The binder studied here covers a patch of its target where greasy and acidic side chains alternate. Strands, loops and a short helix bring phenylalanines close to aspartates and glutamates, with one arginine among them. The target is a cupin type-2 domain-containing protein from the Terrabacteria group, and the binder is a nanobody, a single antibody domain that grips mainly through three loops, CDR1, CDR2 and CDR3. Every structure and every outcome below is a computed, presumably reasonable guess from a prediction model; nothing has been measured.

Target sequence: MILNSEAIKPFDFDGLSIRDFTATLNTSSSLAHIRVLPHTSHRRAWSKESDKYYYVISGQLQFVLDAVEYTLKAGDVCIVSQGHKFSYANTTETPVDLLLIHTPKFNIDAEIFDE

Starting nanobody: QVQLVESGGGLVQPGGSLRLSCAASGSISDDIVNGWYRQAPGKQRELVAHIIGQGYTKYADSVKGRFTISRDNAKNTVYLQMNSLKPEDTAVYYCNEAPSSSYARILRGDVGGSSWGQGTQVTVSS

Predicted structure:
């Protein structure tokens, strides 16, 4: 199966632009592209069910995992294991593009967000 | 401000089905979170279901497996298919919408800034 990225319209989720290639598919894992605009952040969250694999396609992202801050750049990966708390922010003046994988597949009922 | 109008409520026997519709005056898109809430007499309004983005759905535990939320963006309409209805489903059902950028707050129960319909009565009785 081939999916054309232009056939998948991104949507806004809490200020993030998300294109989920697997949203309508019965797959064991999810794969999405996220664009993080300058000065945009993801609030602290975790998954009850899934490991998350964040691959930085381009740009620089401040990533907090288990209360420890990291600077990720293009080619870097953050693996957020099930139940581990994370947040991130684009503190730069250029967009950050991420690839995000969930395994098992993303389930919004399993996503927990902090204040 | 978006106007929302619910329809499809009525009287139904236990075990029966109803389909609620919510017509929006504005455009519905993947950047909108749509929801159904209900309020029984003397109780607080409670979440029934949300739909967001490319079809991500969340349900209250009391309705999982019996109710299905859907939307048709081209028709600006949100639906709630209610099957296997029980007397405890008796309530006024309200639809709402809010920007998807607010969804994390909405998940915590903060529905401020939402647009609401006027409600439609669902009564499940012998």
């Amino acid at each position: 199966m081939i999916l054309n990225s232009e056939a998948i319209k991104p949507f806004d989720f809490d200020g993030l632009s998300i294109r989920d290639f697997t949203a309508t598919l019965n797959t064991s894992s999810s794969l999405a592209h996220i664009r993080v605009l300058p000065h945009t952040s993801h609030r602290r969250a975790w998954s009850k069910e899934s490991d998350k694999y964040y691959y930085v396609i381009s740009g620089q992202l401040q990533f907090v995992l288990d209360a420890v801050e990291y600077t990720l750049k293009a080619g870097d990966v953050c693996i957020v294991s099930q139940g581990h708390k994370f947040s991130y922010a684009n503190t730069t003046e250029t967009p950050v593009d991420l690839l995000l994988i969930h395994t098992p597949k993303f389930n919004i009922d399993a996503e927990i967000f902090d204040e | 401000q978006v106007q929302l109008v619910e329809s499809g409520g009525g009287l139904v026997q236990p075990g029966g089905s109803l389909r609620l519709s919510c017509a929006a005056s504005g455009s519905i898109s993947d950047d909108i979170v749509n929801g159904w809430y209900r309020q029984a007499p003397g109780k607080q309004r409670e979440l029934v279901a949300h739909i967001i983005g490319q079809g991500y759905t969340k349900y209250a535990d009391s309705v999982k497996g019996r109710f299905t939320i859907s939307r048709d963006n081209a028709k600006n309409t949100v639906y709630l298919q209610m099957n296997s209805l029980k007397p405890e489903d008796t309530a006024v059902y309200y639809c709402n919408e809010a920007p998807s950028s607010s969804y994390a707050r909405i998940l915590r129960g903060d529905v401020g800034g939402s647009s609401w319909g006027q409600g439609t009565q669902v009564t499940v009785s012998s």

Residues are numbered sequentially along each chain as shown. On the target, the patch includes F11, D12, F13, D14, D20, A23 and R43, then the stretch from F106 to E115. The starting nanobody is the first template. The model does not place it reliably on the target, so its contacts cannot be described residue by residue. Each mutant is compared with the template of the moment, which is replaced only when a mutant is predicted to do better.

Evaluated: D30L/S100N, one mutation in CDR1 and one in CDR3. This binder is predicted to bind more weakly than the template. Neither model has a reliable pose, so the contacts do not explain the result. D30L trades a charged side chain for a greasy one, while S100N keeps polarity but adds size; either change may be unwelcome, and the pair cannot be separated. The template stays.

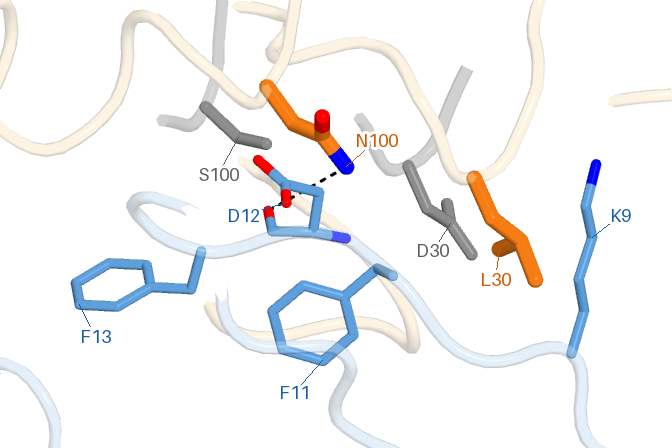
Close-up of D30L/S100N, with the old side chains gray, the new ones orange and the target's residues, including F11, D12 and F13, blue. Each close-up shows one of several predicted models, with close polar atoms joined by dashes; only those that persist from model to model count as bonds in the text.

Bearing the Q54A/Y56V substitutions, both in CDR2, the binder is predicted to bind the target less strongly. Again no dependable contacts exist before or after. Both mutations shorten the side chain and remove polar groups, and Y56V also removes an aromatic ring, so a loss of reach is a plausible inference, though not one that can be assigned to either position. The template is unchanged.

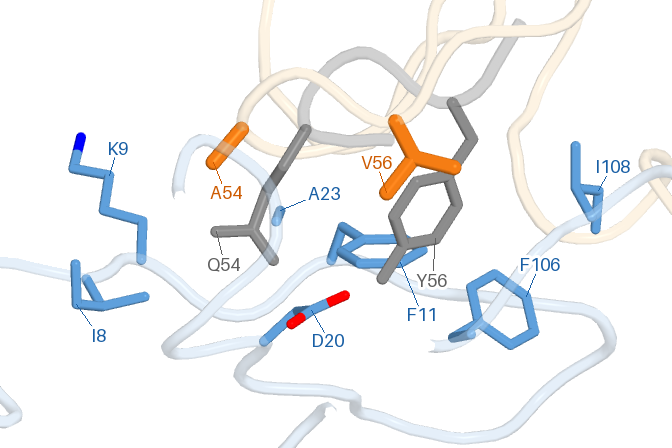
Close-up of Q54A/Y56V near the target's F11, D20, A23, F106 and I108.

Against the target, the R108F variant is predicted to perform worse than the template. R108 sits in CDR3, and the mutation replaces a long, positively charged side chain with a flat, greasy one. The target's patch is rich in acids, so the lost charge may matter here, but without a settled pose no contact confirms it. R108 stays in the template.

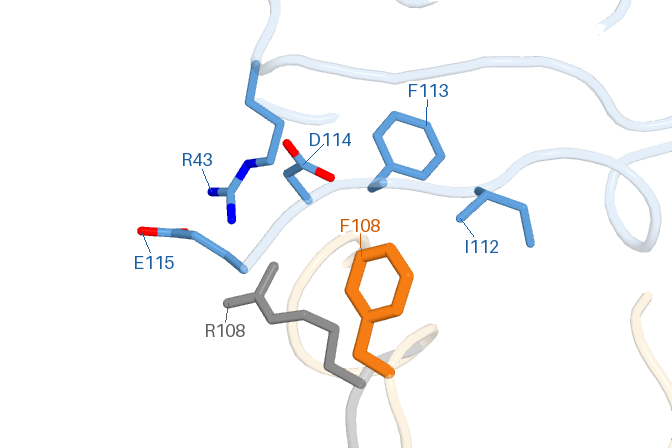
Close-up of R108F near the target's R43, F113, D114 and E115.

The way the model sees it, Y56F/S100N is a loss for binding. In CDR2, Y56F removes only a hydroxyl and keeps the ring; in CDR3, S100N enlarges a small polar side chain. The missing hydroxyl and the added bulk are both reasonable suspects, but the two mutations arrive together and neither model shows trustworthy contacts. The template carries on as before.

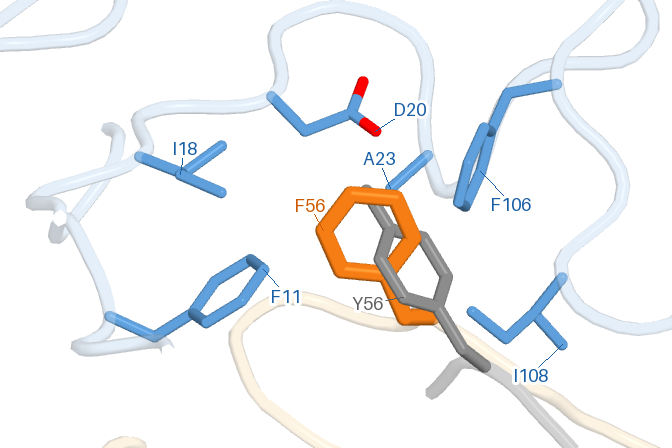
Close-up of Y56F from the Y56F/S100N mutant, near the target's F11, D20, A23, F106 and I108.

Against the template, I52S/Y103S is predicted to leave a poorer binder. I52 lies in CDR2 and Y103 in CDR3, and both become small, polar serines. The likely cost is greasy and aromatic surface that could have rested against the target's phenylalanines. That remains an inference from chemistry, since the poses are uncertain and the mutations are not tested apart. Both original residues are kept.

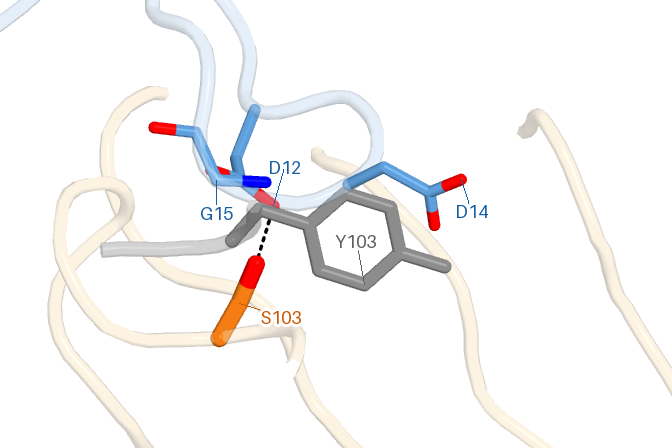
Close-up of Y103S from the I52S/Y103S mutant, with the old binder laid onto the new pose, near the target's D12, D14 and G15.

The next entry, D31G/S100R, is a predicted regression from the template. D31G strips a CDR1 position of its side chain, and S100R puts a long, positive one in CDR3. Positive charge might be expected to suit an acidic patch, yet the pair does not profit from it; the bulk at position 100 or the lost polarity at 31 may outweigh it. No reliable contact decides between them, and the template remains.

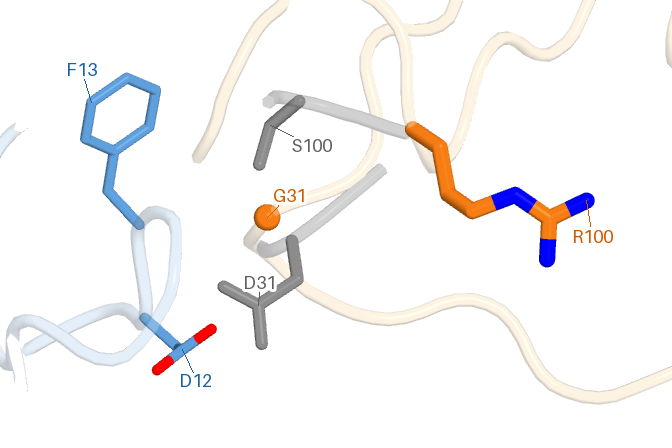
Close-up of D31G/S100R, with the old binder laid onto the new pose, near the target's D12 and F13.

Evaluated: S100I, a single CDR3 mutation. This binder is predicted to bind more weakly than the template. Here position 100 changes alone, so the loss belongs to it. Isoleucine is both larger than serine and unable to hydrogen-bond through its side chain, and either property may be at fault. The pose is too uncertain to say which contact suffers. S100 stays.

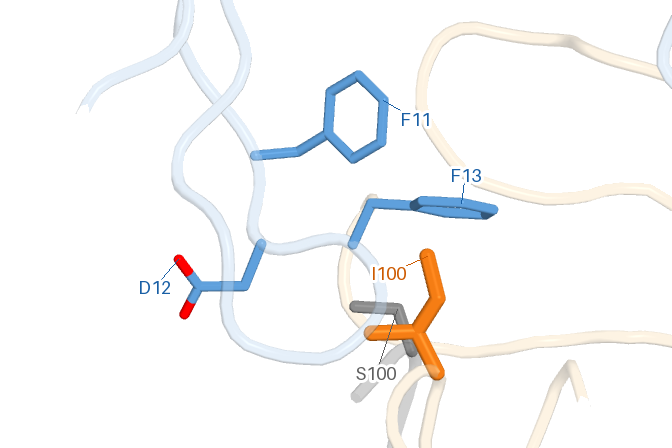
Close-up of S100I near the target's F11, D12 and F13.

Bearing the D31N substitution in CDR1, the binder is predicted to bind the target with about the same strength. Asparagine is close to aspartate in size and remains polar, but carries no charge. The inference is that the negative charge at position 31 matters little, although no dependable contacts are available to test it. With no gain predicted, D31 is retained in the template.

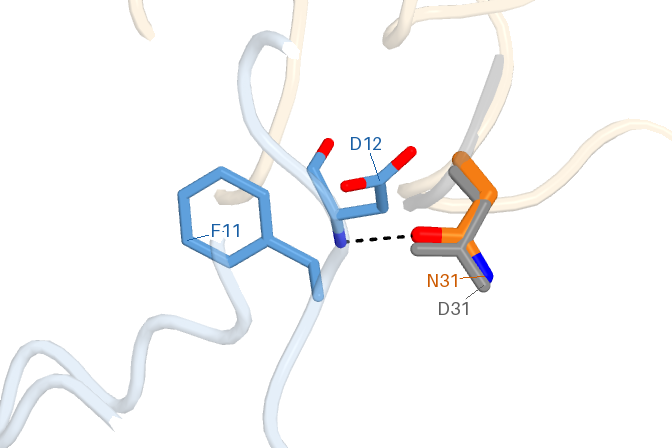
Close-up of D31N near the target's F11 and D12.

Against the target, the G53F/Q54E variant is predicted to perform about on par with the template. This mutant does show contacts: in CDR2, F53 rests against the target's F11, while E54 makes only a glancing approach to T24. An aromatic contact might help and an added acid facing an acidic patch might hurt, so the two could offset each other, but they are not tested separately. The template stands.

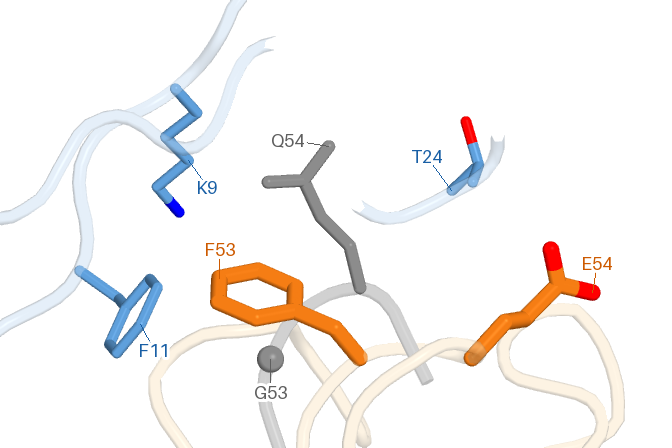
Close-up of G53F/Q54E, with the old binder laid onto the new pose, near the target's K9, F11 and T24.

The way the model sees it, D31F/S101D is a loss for binding. D31F puts a large, greasy ring in CDR1 where a polar side chain had been, and S101D adds a negative charge to CDR3. With several aspartates on the target's patch, that new charge may be repelled. The contacts are unresolved, however, and the blame cannot be divided. Neither mutation is carried forward.

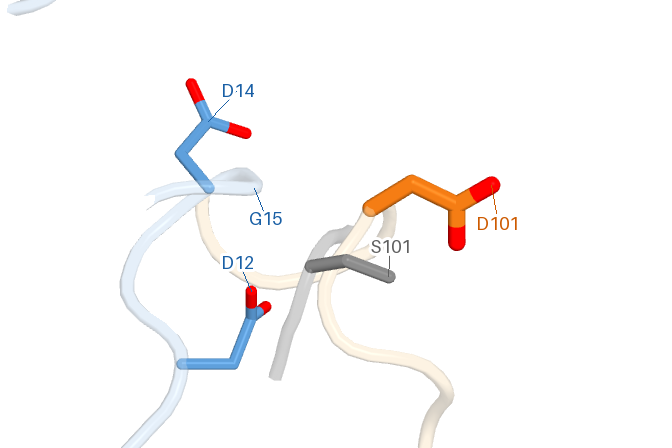
Close-up of S101D from the D31F/S101D mutant, near the target's D12, D14 and G15.

Against the template, D31W/S100T is predicted to leave a poorer binder. D31W places a bulky aromatic in CDR1, and S100T adds a little size in CDR3 while keeping the hydroxyl. Lost polarity at 31 is one possible reason and added size at 100 another. No firm pose supports either, and the template keeps D31 and S100.

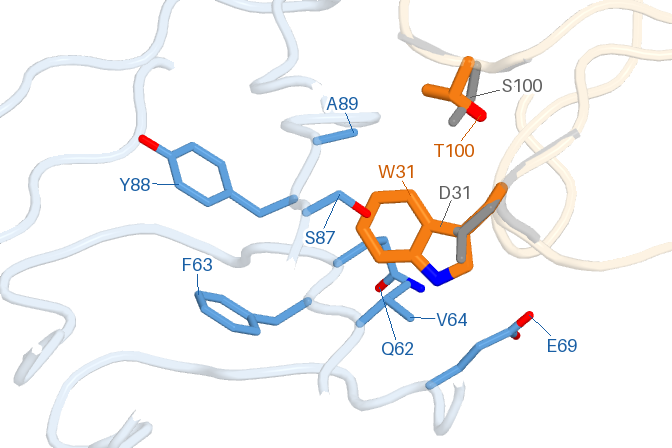
Close-up of D31W/S100T, with the old binder laid onto the new pose, near the target's Q62, F63, V64, E69, S87, Y88 and A89.

The next entry, Y56F on its own, is a predicted regression from the template. Nothing changes but the loss of one hydroxyl in CDR2, so the result suggests that this polar group matters and that the ring alone is not enough. What the hydroxyl touches cannot yet be read from the model. Y56 is kept.

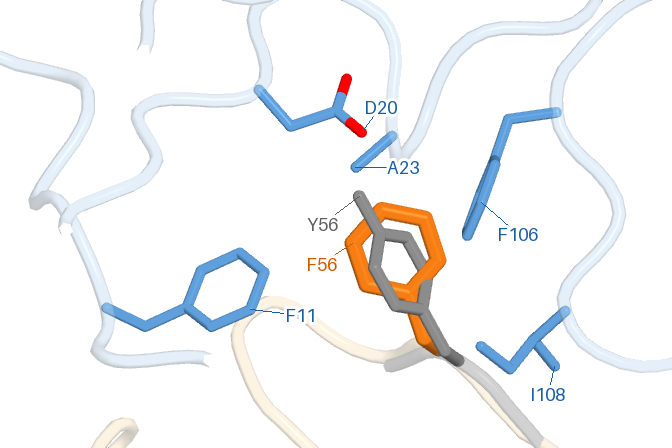
Close-up of Y56F near the target's F11, D20, A23, F106 and I108.

Evaluated: K58R, a CDR2 mutation. This binder is predicted to bind more strongly than the template. Both side chains are positive, but arginine can form more hydrogen bonds. In the now confident pose, the side chain of R58 hydrogen-bonds to the backbone of the target's I108 and E111 and lies along D109. That bonding capacity plausibly explains the gain, though K58's own contacts are unknown. K58R enters the template.

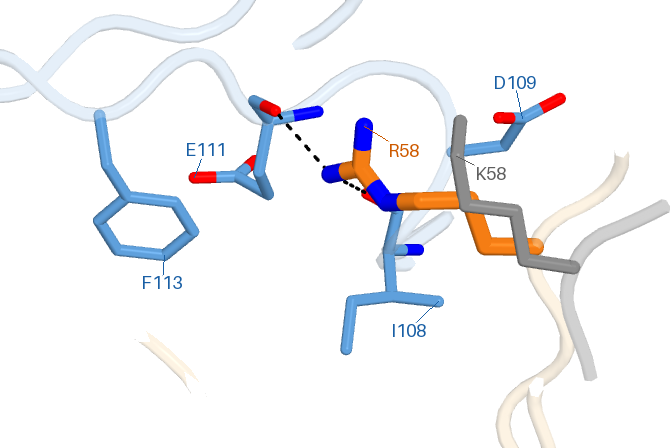
Close-up of K58R near the target's I108, D109, E111 and F113.

Bearing the R58P substitution, the binder is predicted to bind the target far less strongly. Proline has neither arginine's charge nor its hydrogen-bonding side chain, so the bonds to the backbone of I108 and E111 cannot form. The model also loses its dependable placement of the whole binder. The likely reading is that R58 does much to hold the template in place, and it stays.

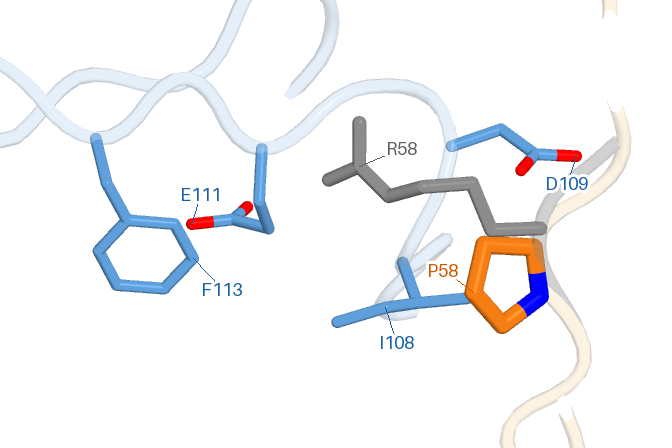
Close-up of R58P near the target's I108, D109, E111 and F113.

Against the target, the Q54P/A104T variant is predicted to perform far better than the template. In CDR2, P54 gives up Q54's hydrogen bond to the backbone of D20 but still rests against F11 and A23. In CDR3, A104 had touched only R43; T104 hydrogen-bonds to D14 and R43 and also meets F113. Threonine's added hydroxyl is a plausible contributor, but the mutations are not separated. Nearby, Y103 gains a backbone hydrogen bond to D14, while D30 loses its contact with F11 and Y56 its packing against D20. Both mutations join the template.

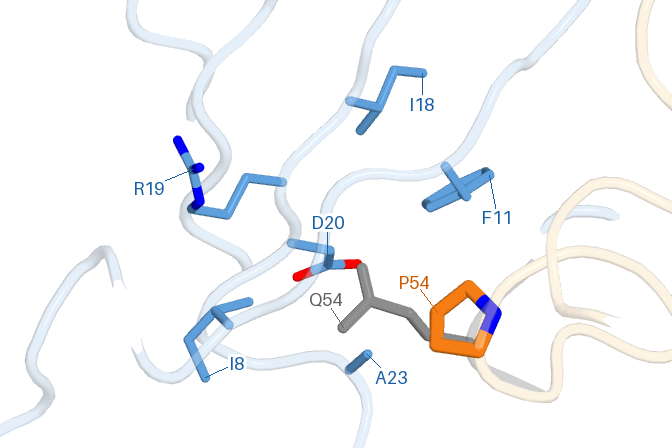
Close-up of Q54P from the Q54P/A104T mutant, near the target's F11, D20 and A23.

The way the model sees it, R108F/V111F is a gain for binding. In the template, R108 leans on the target's E115 but sits near R43, a like charge. F108 removes that clash and lies against R43, F113, D114 and E115. F111, also in CDR3, makes no steady contact, just as V111 made none. R58 loses a salt bridge with D109 but gains contact with I108, and Y59 adds a backbone hydrogen bond to D109. R108F alone fared worse in the starting template, so its value may depend on its surroundings or on V111F. Both mutations are carried forward.

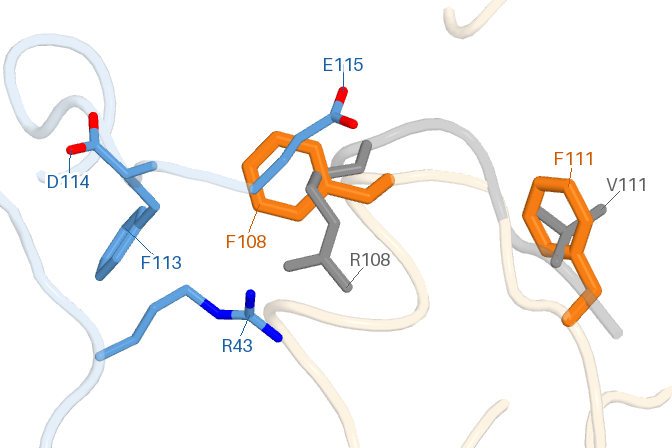
Close-up of R108F/V111F near the target's R43, F113, D114 and E115.

Against the template, S100Q/S101D is predicted to leave a far poorer binder. Q100 keeps S100's hydrogen bonds to D12 and D14 and adds packing against D12, so its listed contacts do not account for the loss. D101 makes a backbone hydrogen bond to D12 but sets its negative charge close to that same aspartate, and repulsion is the likelier problem. R58 also loses its contact with I108, while I52 gains one there. The pair is not separated, and the template is unchanged.

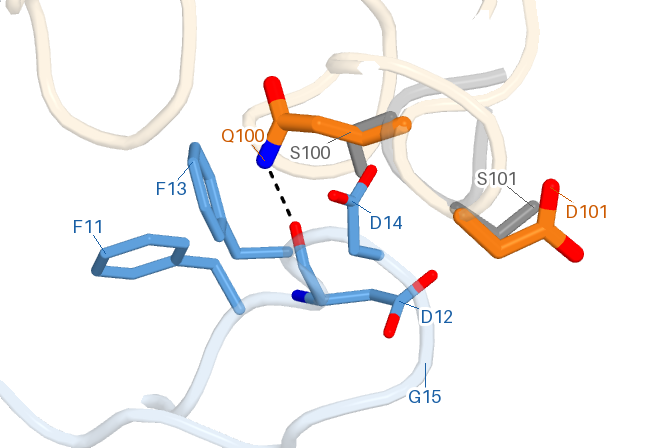
Close-up of S100Q/S101D near the target's F11, D12, F13, D14 and G15.

The overall best is therefore the template carrying K58R, Q54P, A104T, R108F and V111F, predicted to bind far better than the starting nanobody and placed with confidence.

Final nanobody: QVQLVESGGGLVQPGGSLRLSCAASGSISDDIVNGWYRQAPGKQRELVAHIIGPGYTRYADSVKGRFTISRDNAKNTVYLQMNSLKPEDTAVYYCNEAPSSSYTRILFGDFGGSSWGQGTQVTVSS

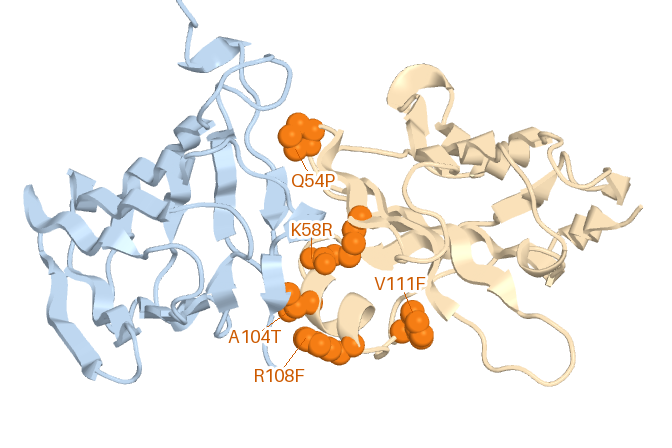
The whole final complex, with the target pale blue, the binder pale orange and the side chains that differ from the start shown as orange spheres.

What does this target want from a binder? The predictions favor a CDR2 that combines greasy contact with precise polar bonds. Position 58 wants arginine, which reaches the backbone of I108 and E111; lysine is predicted to be weaker and proline far weaker. Position 56 wants a whole tyrosine: its ring lies against F11, F106 and I108, and its hydroxyl bonds to D20, which fits the loss predicted for phenylalanine. Position 54 accepts proline against F11 and A23, although its benefit was seen only together with A104T.

In CDR3, threonine at 104 suits D14 and R43, with the same caution about its partner. Phenylalanine at 108 suits the surface around R43 and F113 in the final setting, but not in the starting one. Position 100 favors a small serine, which bonds to the backbone of D12; every larger replacement was predicted to be worse, though only isoleucine was tried alone. I52 and Y103, which rest against F13, are best left greasy and aromatic, a lesson drawn from one paired mutant.

In CDR1, position 31 favors a small polar side chain that can bond to the backbone of D12. Asparagine does about as well as aspartate, while glycine and large aromatics fared worse, always alongside another mutation. Outside the loops, K64 forms a salt bridge with D109 and is worth keeping. The main thing to avoid is new negative charge near D12 and D14: aspartate at 101 was in a losing pair both times, though never tested alone.